# Shaping an antibody against a barstar-domain protein

The starting design is an antibody Fv that rests against a largely helical face of its target, a barstar (barnase inhibitor) domain-containing protein from Chitinimonas. All structures and outcomes here are computed, and none has been confirmed by experiment.

Target: MPLIRIEFVNVSQVEDFYEQLEGQLELDYEMGHSLDAVYDVLTDTEGTIELVWHDAGFSRVALGDWFLRVMDVLNIVSTERDDLTVTLD

Starting design: VH: QVQLVQSGAEVKKPGASVKVSCKGSGYTFTNFAIHWVRQAPGQRLEWIGEIVPGLDKTKYNQKFKGRVTLTVDISASTAYMELSSLRSEDTAVYYCAREQFANLIYVKLAIWGQGTLVTVSS VL: DVVMTQSPLSLPVTPGEPASISCRSSQSLQTIYLNYMLNWYLQKPGQSPQLLIYGVSNRASGVPDRFSGSGSGTDFTLKISRVEAEDVGVYYCMQDYGIPPTFGQGTKVEIK

The predicted pose of the binder on its target:
């Protein structure tokens, strides 16, 4: 079973999140830059996913309400699969 | 471990101002918004506003239009609420509260200070 | 503003018996991802409010498992399976969906 580790570093703009997520998932296609696309890609990815969001408090402040919305998506995916963990540093 | 400690009780006359402090400890102060809530005798809890330290960004309840100012002193890890043009109906316990993510669920008013009684009387 | 309505406003209980508190919102609190814009707080006599339940049904740290929350849409319930003396105080529901966040009137739970 593959282990996929995704680390967000210095996320201060919405595009930083998408670029870092897409770059670490090693997809053979371009994912959409939307929260629905995040839900789909994380739901469809096989293997164990360890997601670590470094300095998440900084990102929460920088991204405002959008940060809350992506946390909603990460939360629902983590309730639907038991092999996704999310750590906010 | 996370604590919010507020300044002591205040007695004010109508027309005066009050400034309540809320010192945070046990966490990185700039990483979390601070909210202010009050509870007048026999009344519902009322949200006053929020301040996001580091961005110096505020939101206010329209009910307090122009009378409330939220500020922070980052070096002291302290948030302040100043309420001006005080009236007798502003007599209340004023609370600060910190937001938190618990299991990725956002909670605006997760950790509360002990409250500060402000009494407005002539 | 979203109006939160609690019932009952006063709830005398016998120790060891269950208690149930209803909270109704003037609009749906459900997001497309999660139905968790509803929290419960307990204010014990002489204390500040403390978080009891968040996101409808999740117990805050240190909250005994005799407390449970449920509901969806506009109708939410807090249950205490066996009331203990330390559970006395005023219980508030709060919506965290809109701005401003708003509270119910409170339900005073006391031992009779």
């Amino acid at each position: 079973m593959p282990l996929i580790r995704i680390e967000f570093v210095n996320v201060s703009q919405v595009e930083d999140f998408y670029e870092q997520l897409e770059g670490q998932l090693e997809l053979d296609y371009e994912m959409g830059h939307s929260l629905d696309a995040v839900y789909d890609v994380l739901t469809d990815t096989e293997g164990t996913i360890e997601l670590v969001w470094h300095d998440a408090g900084f990102s929460r402040v920088a991204l405002g309400d959008w940060f809350l919305r992506v946390m909603d998506v990460l939360n629902i995916v983590s309730t639907e699969r038991d092999d996704l963990t999310v750590t906010l540093d | 471990q996370v604590q919010l400690v507020q300044s002591g009780a205040e007695v004010k006359k109508p027309g005066a101002s009050v400034k309540v402090s809320c010192k945070g400890s046990g966490y990185t102060f700039t990483n979390f918004a601070i909210h202010w809530v009050r509870q007048a005798p026999g009344q519902r809890l009322e949200w006053i506003g929020e301040i996001v330290p580091g961005l110096d960004k505020t939101k206010y309840n329209q009910k307090f239009k122009g009378r409330v100012t939220l500020t922070v002193d980052i070096s002291a890890s302290t948030a302040y609420m100043e309420l001006s043009s005080l009236r007798s109906e502003d007599t209340a316990v004023y609370y600060c509260a910190r937001e938190q993510f618990a299991n990725l669920i956002y909670v605006k008013l997760a950790i509360w200070g002990q409250g500060t009684l402000v009494t407005v009387s002539s | 503003d979203v109006v939160m309505t609690q019932s009952p406003l006063s709830l005398p209980v016998t120790p060891g018996e269950p208690a149930s508190i209803s909270c109704r919102s003037s609009q749906s609190l459900q997001t497309i991802y999660l139905n968790y814009m509803l929290n419960w707080y307990l204010q014990k006599p002489g204390q500040s409010p403390q978080l009891l339940i968040y996101g409808v049904s999740n117990r805050a740290s240190g909250v005994p498992d005799r407390f449970s929350g449920s509901g969806s849409g506009t109708d939410f319930t807090l249950k205490i399976s066996r009331v203990e003396a330390e559970d006395v105080g005023v219980y508030y529901c709060m919506q965290d969906y809109g701005i401003p966040p708003t509270f119910g009137q409170g339900t005073k739970v006391e031992i009779k």

HC and LC mark the antibody's heavy and light chains, each numbered sequentially; residues without a chain label are the target's.

In the third heavy loop, HC Phe101 and HC Leu104 lie on mostly hydrophobic patches, while HC Glu99 and HC Tyr106 engage Arg60. In the first light loop, LC Tyr33 reaches Asp36. Each round edits the template, meaning the best design so far.

## The first light loop and its heavy-chain partners

LC Ile32 has no lasting contact with the target. Is LC Ile32 to Glu enhancing, neutral or detrimental for predicted affinity?

Enhancing, and the edit enters the template. The glutamate forms a salt bridge with Arg69, which probably puts an idle position to use.

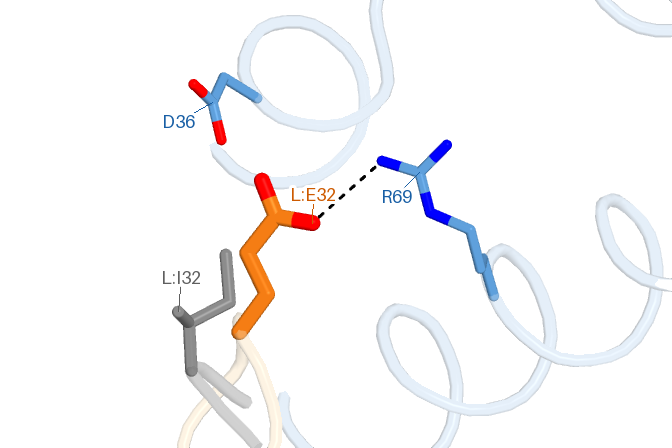
LC Ile32 to Glu near Asp36 and Arg69, with the old side chain gray, the new one orange and target residues blue. The close-ups each come from a single predicted structure, whose polar contacts are dashed; the discussion ignores those that don't recur across predictions.

HC Asn31 touches Gly57, HC Tyr106 hydrogen-bonds to Arg60, and LC Tyr33 to Asp36. Do HC Asn31 to His, HC Tyr106 to Met and LC Tyr33 to Val leave the target held more firmly?

No, less firmly, by prediction. All three positions still touch the target, but both tyrosines' hydrogen bonds vanish, as does the Arg69 salt bridge. These polar losses are the likely cost.

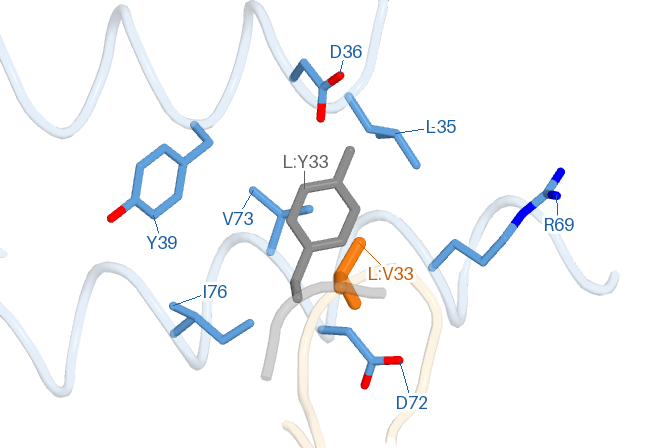
LC Tyr33 to Val, with target residues including Asp36, Asp72 and Val73.

HC Leu104 nestles against Leu74, Asn75, Val86 and Leu88; HC Tyr106 bonds to Arg60, and LC Asn35 to Asp72 and Asn75. What follows from HC Leu104 to Phe, HC Tyr106 to Phe and LC Asn35 to Pro?

Predicted binding becomes far weaker. The antibody cannot be placed reliably, so there are no new contacts to explain why.

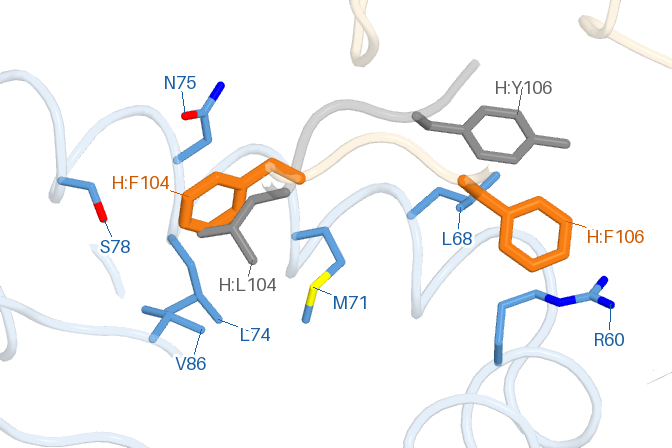
HC Leu104 to Phe and HC Tyr106 to Phe, with Arg60, Leu68, Leu74 and Val86.

## Around Arg60 and Gly57

Besides bonding to Arg60, HC Tyr106 leans on Leu68. Would HC Tyr106 to Ile be an upgrade?

No, a predicted downgrade. Isoleucine touches Arg60, Phe67 and Leu68, but its side chain cannot hydrogen-bond. HC Phe101 also shifts and the Arg69 bridge opens, suggesting that the disturbance spreads.

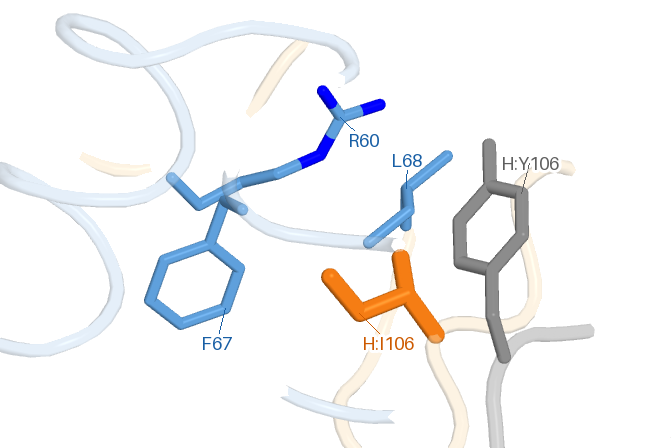
HC Tyr106 to Ile beside Arg60, Phe67 and Leu68.

HC Phe101 covers Phe67, Leu68 and Met71, while HC Asn31 meets Gly57 and HC Tyr106 holds Arg60. Is binding impaired by HC Asn31 to Gly, HC Phe101 to Leu and HC Tyr106 to Trp?

Yes, modelled binding is impaired. Glycine only grazes the target, leucine reaches Met71 and Leu88, and tryptophan meets Arg60 without a hydrogen bond. The missing bond and the altered packing may both contribute.

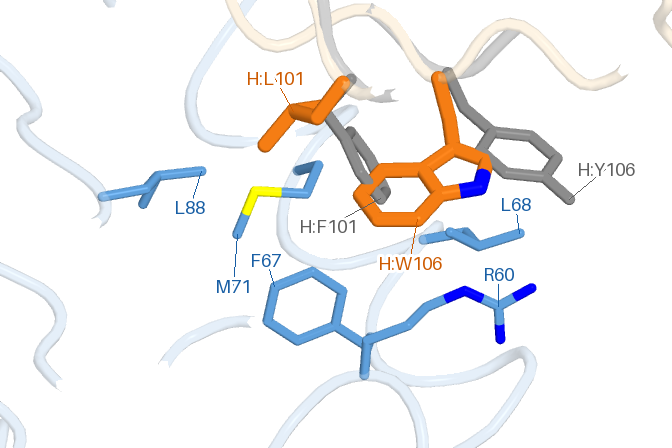
HC Phe101 to Leu and HC Tyr106 to Trp among Arg60, Phe67, Leu68, Met71 and Leu88.

HC Asn31 rests on Gly57, and HC Ala33 scarcely reaches Arg60. What do HC Asn31 to Tyr and HC Ala33 to Ile do to affinity?

They raise predicted affinity, and both join the template. Tyrosine spreads over Asp55, Gly57 and Phe58 and hydrogen-bonds to Asp55, while isoleucine only brushes Arg60. Broader coverage may help, though neither edit is tested alone.

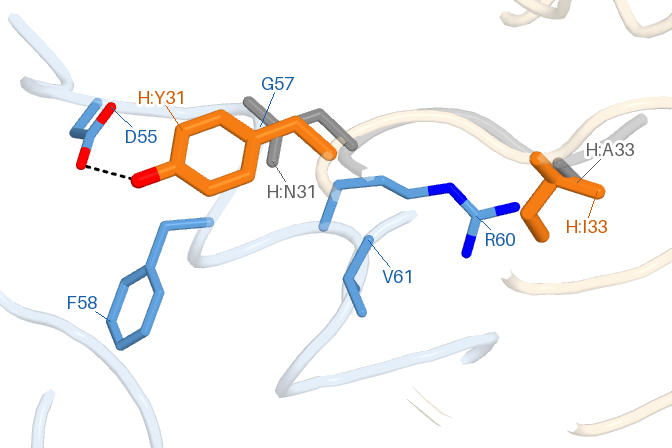
HC Asn31 to Tyr and HC Ala33 to Ile near Asp55, Gly57, Phe58 and Arg60.

HC Tyr106 still bonds to Arg60. How would you classify HC Tyr106 to Phe, which removes only the hydroxyl: enhancing, neutral or detrimental?

Detrimental, in the prediction. The ring stays against Arg60 and Leu68, but the bond is gone and HC Phe101 leaves Leu68 and Met71. The hydroxyl probably helps seat the whole loop.

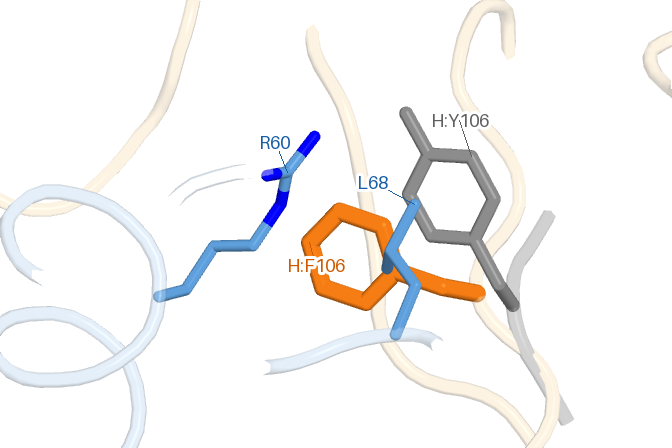
HC Tyr106 to Phe beside Arg60 and Leu68.

HC Val107 makes no consistent target contact. Does HC Val107 to Arg give a firmer hold than the template has?

No, the predicted hold is far weaker. No trustworthy arrangement of the complex emerges, so contacts cannot explain the loss. A long, charged side chain may disturb the loop's shape.

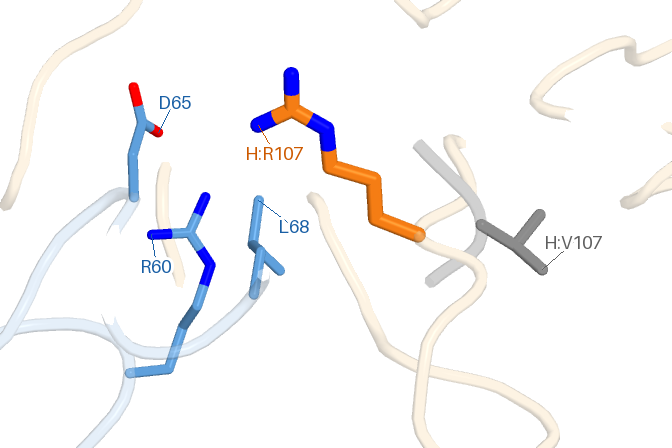
HC Val107 to Arg with Arg60, Asp65 and Leu68.

HC Val52 touches Val61, HC Phe101 spans Arg60, Phe67, Leu68, Met71 and Leu88, and HC Val107 stays clear. What consequence do HC Val52 to Ala, HC Phe101 to Leu and HC Val107 to Arg have?

Computed binding becomes much weaker. Alanine nearly loses Val61, and leucine keeps only Arg60 and Phe67. The new arginine approaches Arg60, which loses its bond to HC Tyr106. Thinner packing and charge repulsion are plausible causes.

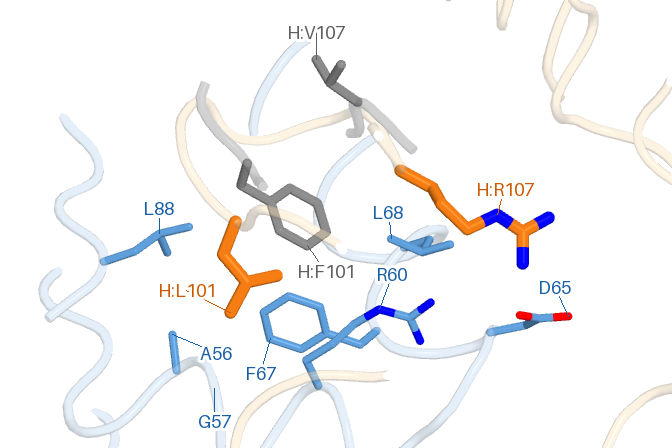
HC Phe101 to Leu and HC Val107 to Arg, with Arg60, Phe67, Leu68 and Leu88.

Start again with HC Phe101 on its patch, HC Tyr106 bonded to Arg60 and HC Val107 off the target. Would HC Phe101 to Leu, HC Tyr106 to Phe and HC Val107 to Arg be an upgrade?

No, a large predicted downgrade. Leucine retains only Leu88, and phenylalanine cannot supply the Arg60 bond. The arginine finds no stable partner here, so repulsion alone is unlikely to explain why designs carrying it fare badly.

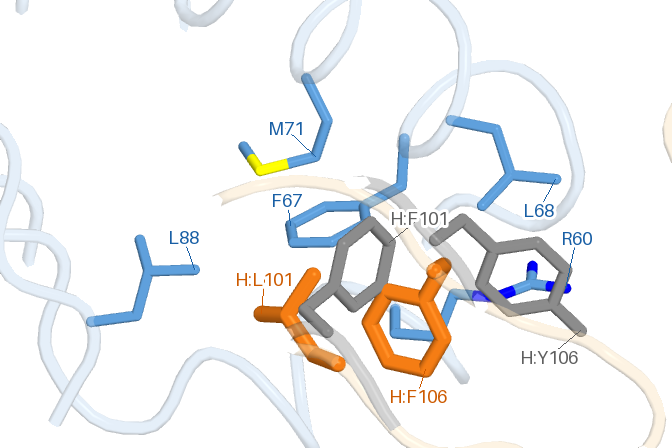
HC Phe101 to Leu and HC Tyr106 to Phe among Arg60, Phe67, Leu68, Met71 and Leu88.

## The Val61 edge and the Val86 patch

HC Leu55 lies against Val61, whereas HC Ala102 and LC Leu34 lack regular contacts. Is binding impaired by HC Leu55 to Phe, HC Ala102 to Leu and LC Leu34 to Gly?

Not at all; predicted binding is enhanced, and the template takes all three. Phenylalanine stays on Val61, leucine remains off the target, and glycine skims Ile76. LC Tyr33 gains Tyr39, perhaps because its loop settles differently, but no single edit can be credited.

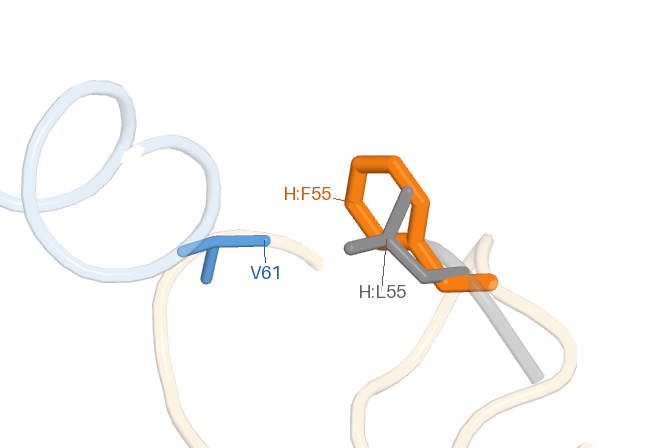
HC Leu55 to Phe beside Val61.

HC Ile33 now presses on Arg60, and HC Leu104 occupies the Val86 patch. What do HC Ile33 to Arg and HC Leu104 to Gln do to affinity?

They lower it sharply in the model. Arginine puts positive charge beside Arg60, while glutamine hydrogen-bonds to Ser78 but loses Leu88. Repulsion and an amide in oily surroundings probably outweigh the new bond.

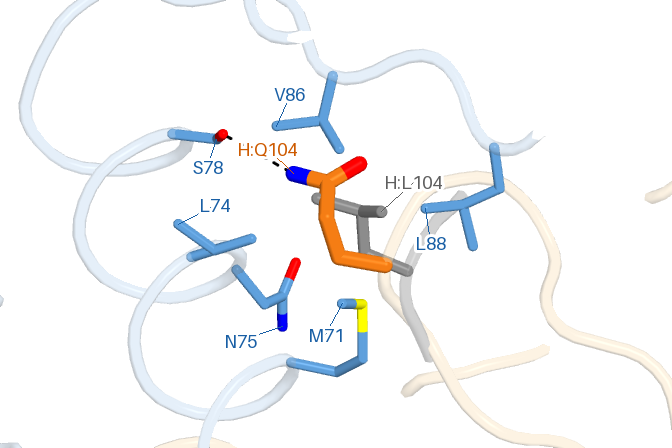
HC Leu104 to Gln among Leu74, Asn75, Ser78, Val86 and Leu88.

HC Tyr31 currently touches Gly57 and Phe58. Is the reversal, HC Tyr31 to Asn, enhancing, neutral or detrimental?

About neutral for predicted affinity, so the template keeps tyrosine. Asparagine touches only Gly57. The ring seems dispensable in this setting, which hints, without proving it, that HC Ile33 contributes to the earlier paired gain.

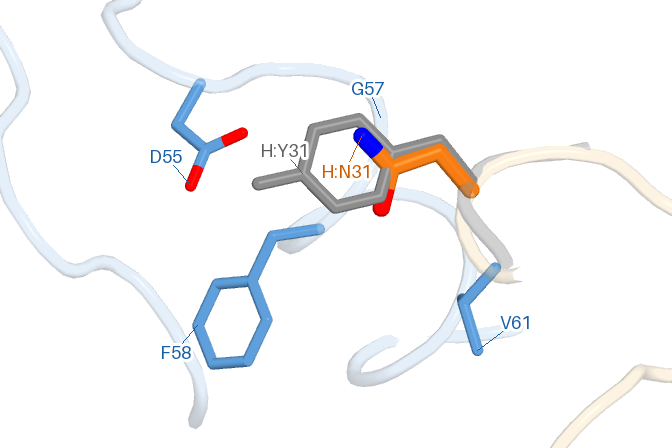
HC Tyr31 to Asn near Asp55, Gly57, Phe58 and Val61.

HC Leu104 sits on the Val86 patch, and LC Tyr33 bonds to Asp36 amid Leu35, Tyr39, Asp72 and Val73. Do HC Leu104 to Pro and LC Tyr33 to Phe leave the target bound more firmly?

No, about as firmly by prediction, and the template stands. Proline keeps Asn75 and Val86, and HC Asn103 gains a bond to the Val86 backbone. Phenylalanine gives up hydrogen bonding to Asp36 but adds contact with Ile76. Gains and losses may cancel.

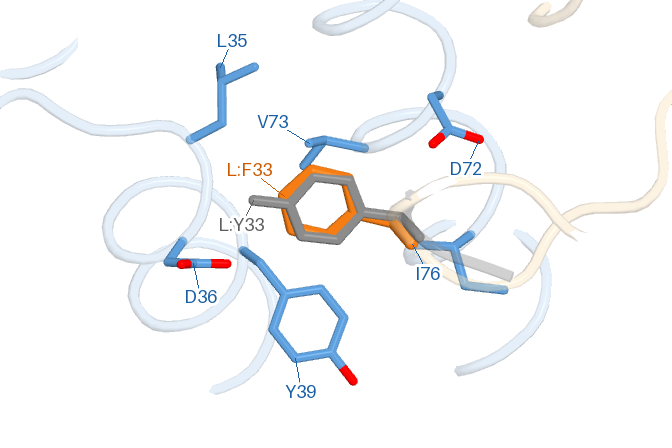
LC Tyr33 to Phe among Leu35, Asp36, Tyr39, Asp72, Val73 and Ile76.

HC Phe55 rests on Val61, and HC Ile105 just brushes Asn75. What happens to binding with HC Phe55 to Lys and HC Ile105 to Val?

Predicted binding is essentially unchanged, and neither edit is kept. Both contacts persist; lysine's long carbon chain can probably stand in for the ring.

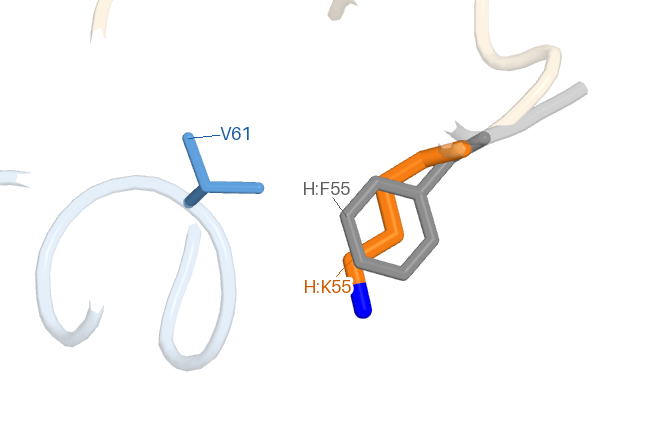
HC Phe55 to Lys beside Val61.

## Arg69 and the hydrophobic centre

LC Glu32 pairs with Arg69, while HC Leu104 covers the Val86 patch. Suppose the edits are HC Leu104 to Asn and LC Glu32 to Trp: is that an upgrade?

No, a steep computed downgrade. Asparagine trades the patch for a bond to Ser78, tryptophan hardly reaches the target, and HC Tyr106 loses its Arg60 bond. Giving up both packing and a salt bridge likely loosens the fit.

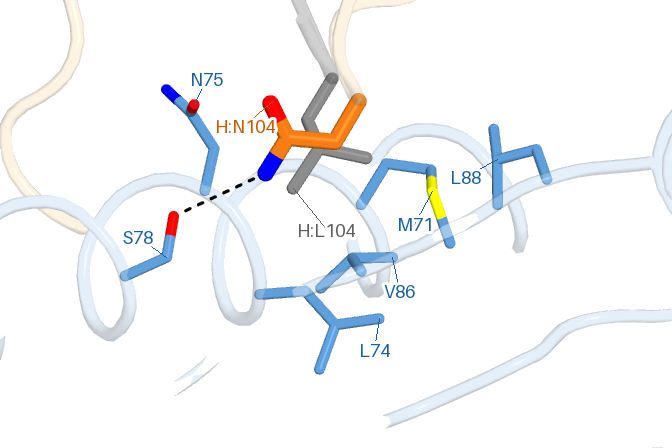
HC Leu104 to Asn among Leu74, Asn75, Ser78, Val86 and Leu88.

HC Phe101 fills the patch around Phe67, and LC Glu32 bridges to Arg69. Is binding impaired by HC Phe101 to Glu and LC Glu32 to Arg?

Yes, severely, in the prediction. The new glutamate holds no lasting contact, probably because charge suits this oily patch poorly. The arginine pairs with Asp36 instead of Arg69, and LC Thr31 lets go of Asp72.

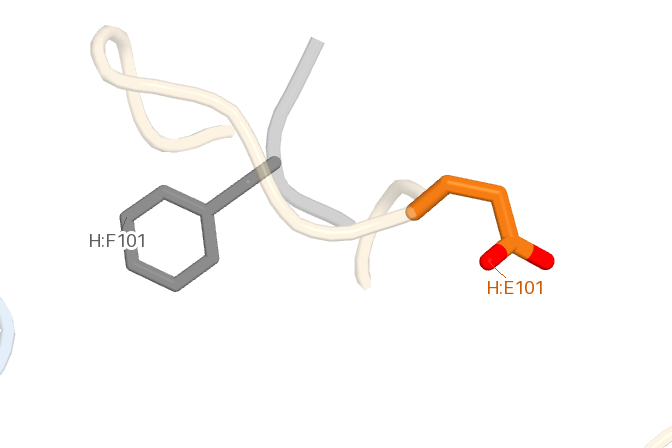
HC Phe101 to Glu, with the old binder laid onto the new pose and no target residue close enough to draw.

HC Phe32 makes only glancing contact with Val61. What does HC Phe32 to Trp do to affinity?

It greatly lowers predicted affinity. Tryptophan reaches Gly57, but HC Ile33 loses Arg60, and HC Phe101 slides from Leu68 and Met71 toward Ala56 and Gly57. The larger ring appears to displace its neighbours.

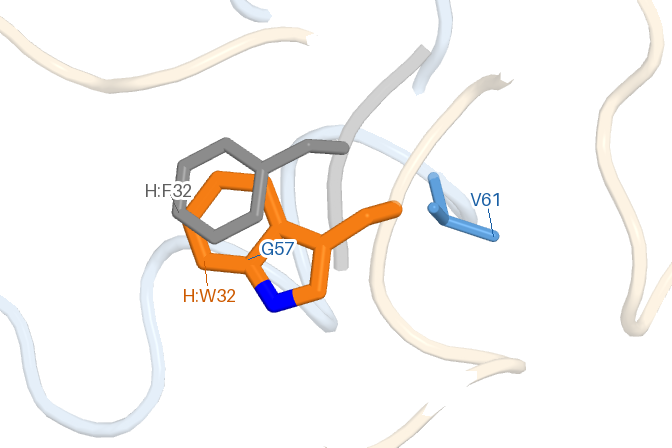
HC Phe32 to Trp near Gly57 and Val61.

## The whole interface

The best design is the template from round eleven. It carries HC Asn31 to Tyr, HC Ala33 to Ile, HC Leu55 to Phe, HC Ala102 to Leu, LC Ile32 to Glu and LC Leu34 to Gly. Its interface is confidently modelled, and its predicted binding is far better than the starting design's.

Final design: VH: QVQLVQSGAEVKKPGASVKVSCKGSGYTFTYFIIHWVRQAPGQRLEWIGEIVPGFDKTKYNQKFKGRVTLTVDISASTAYMELSSLRSEDTAVYYCAREQFLNLIYVKLAIWGQGTLVTVSS VL: DVVMTQSPLSLPVTPGEPASISCRSSQSLQTEYGNYMLNWYLQKPGQSPQLLIYGVSNRASGVPDRFSGSGSGTDFTLKISRVEAEDVGVYYCMQDYGIPPTFGQGTKVEIK

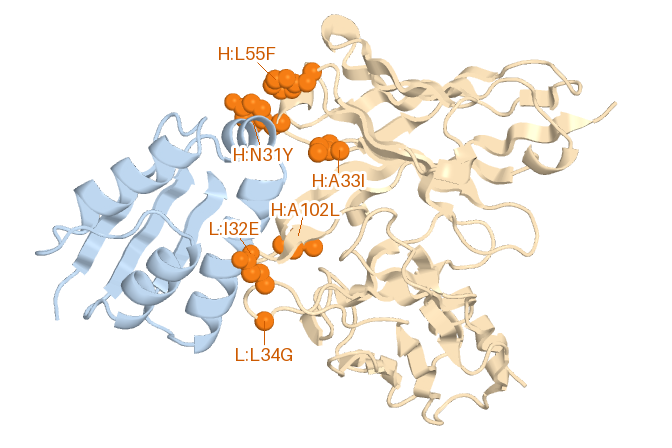
The whole final complex, with the target pale blue, the binder pale orange and side chains that differ from the start as orange spheres.

The predictions favor a hydrophobic centre: phenylalanine at HC 101 against Phe67, Leu68 and Met71, and a nonpolar residue such as leucine at HC 104 against Val86. They also favor holding Arg60 with the acid of HC Glu99 and the hydroxyl of HC Tyr106.

On the light chain, they favor glutamate at LC 32 for Arg69 and an aromatic ring at LC 33, with LC Thr31 and LC Asn35 hydrogen-bonding to Asp72. HC 31, HC 55 and HC 105 appear more tolerant.

The same predictions argue against positive charge near Arg60, polar side chains on the hydrophobic patches, arginine at HC 107 and tryptophan at HC 32. Those last two positions hardly meet the target, yet a single edit at either can be very costly to modelled binding.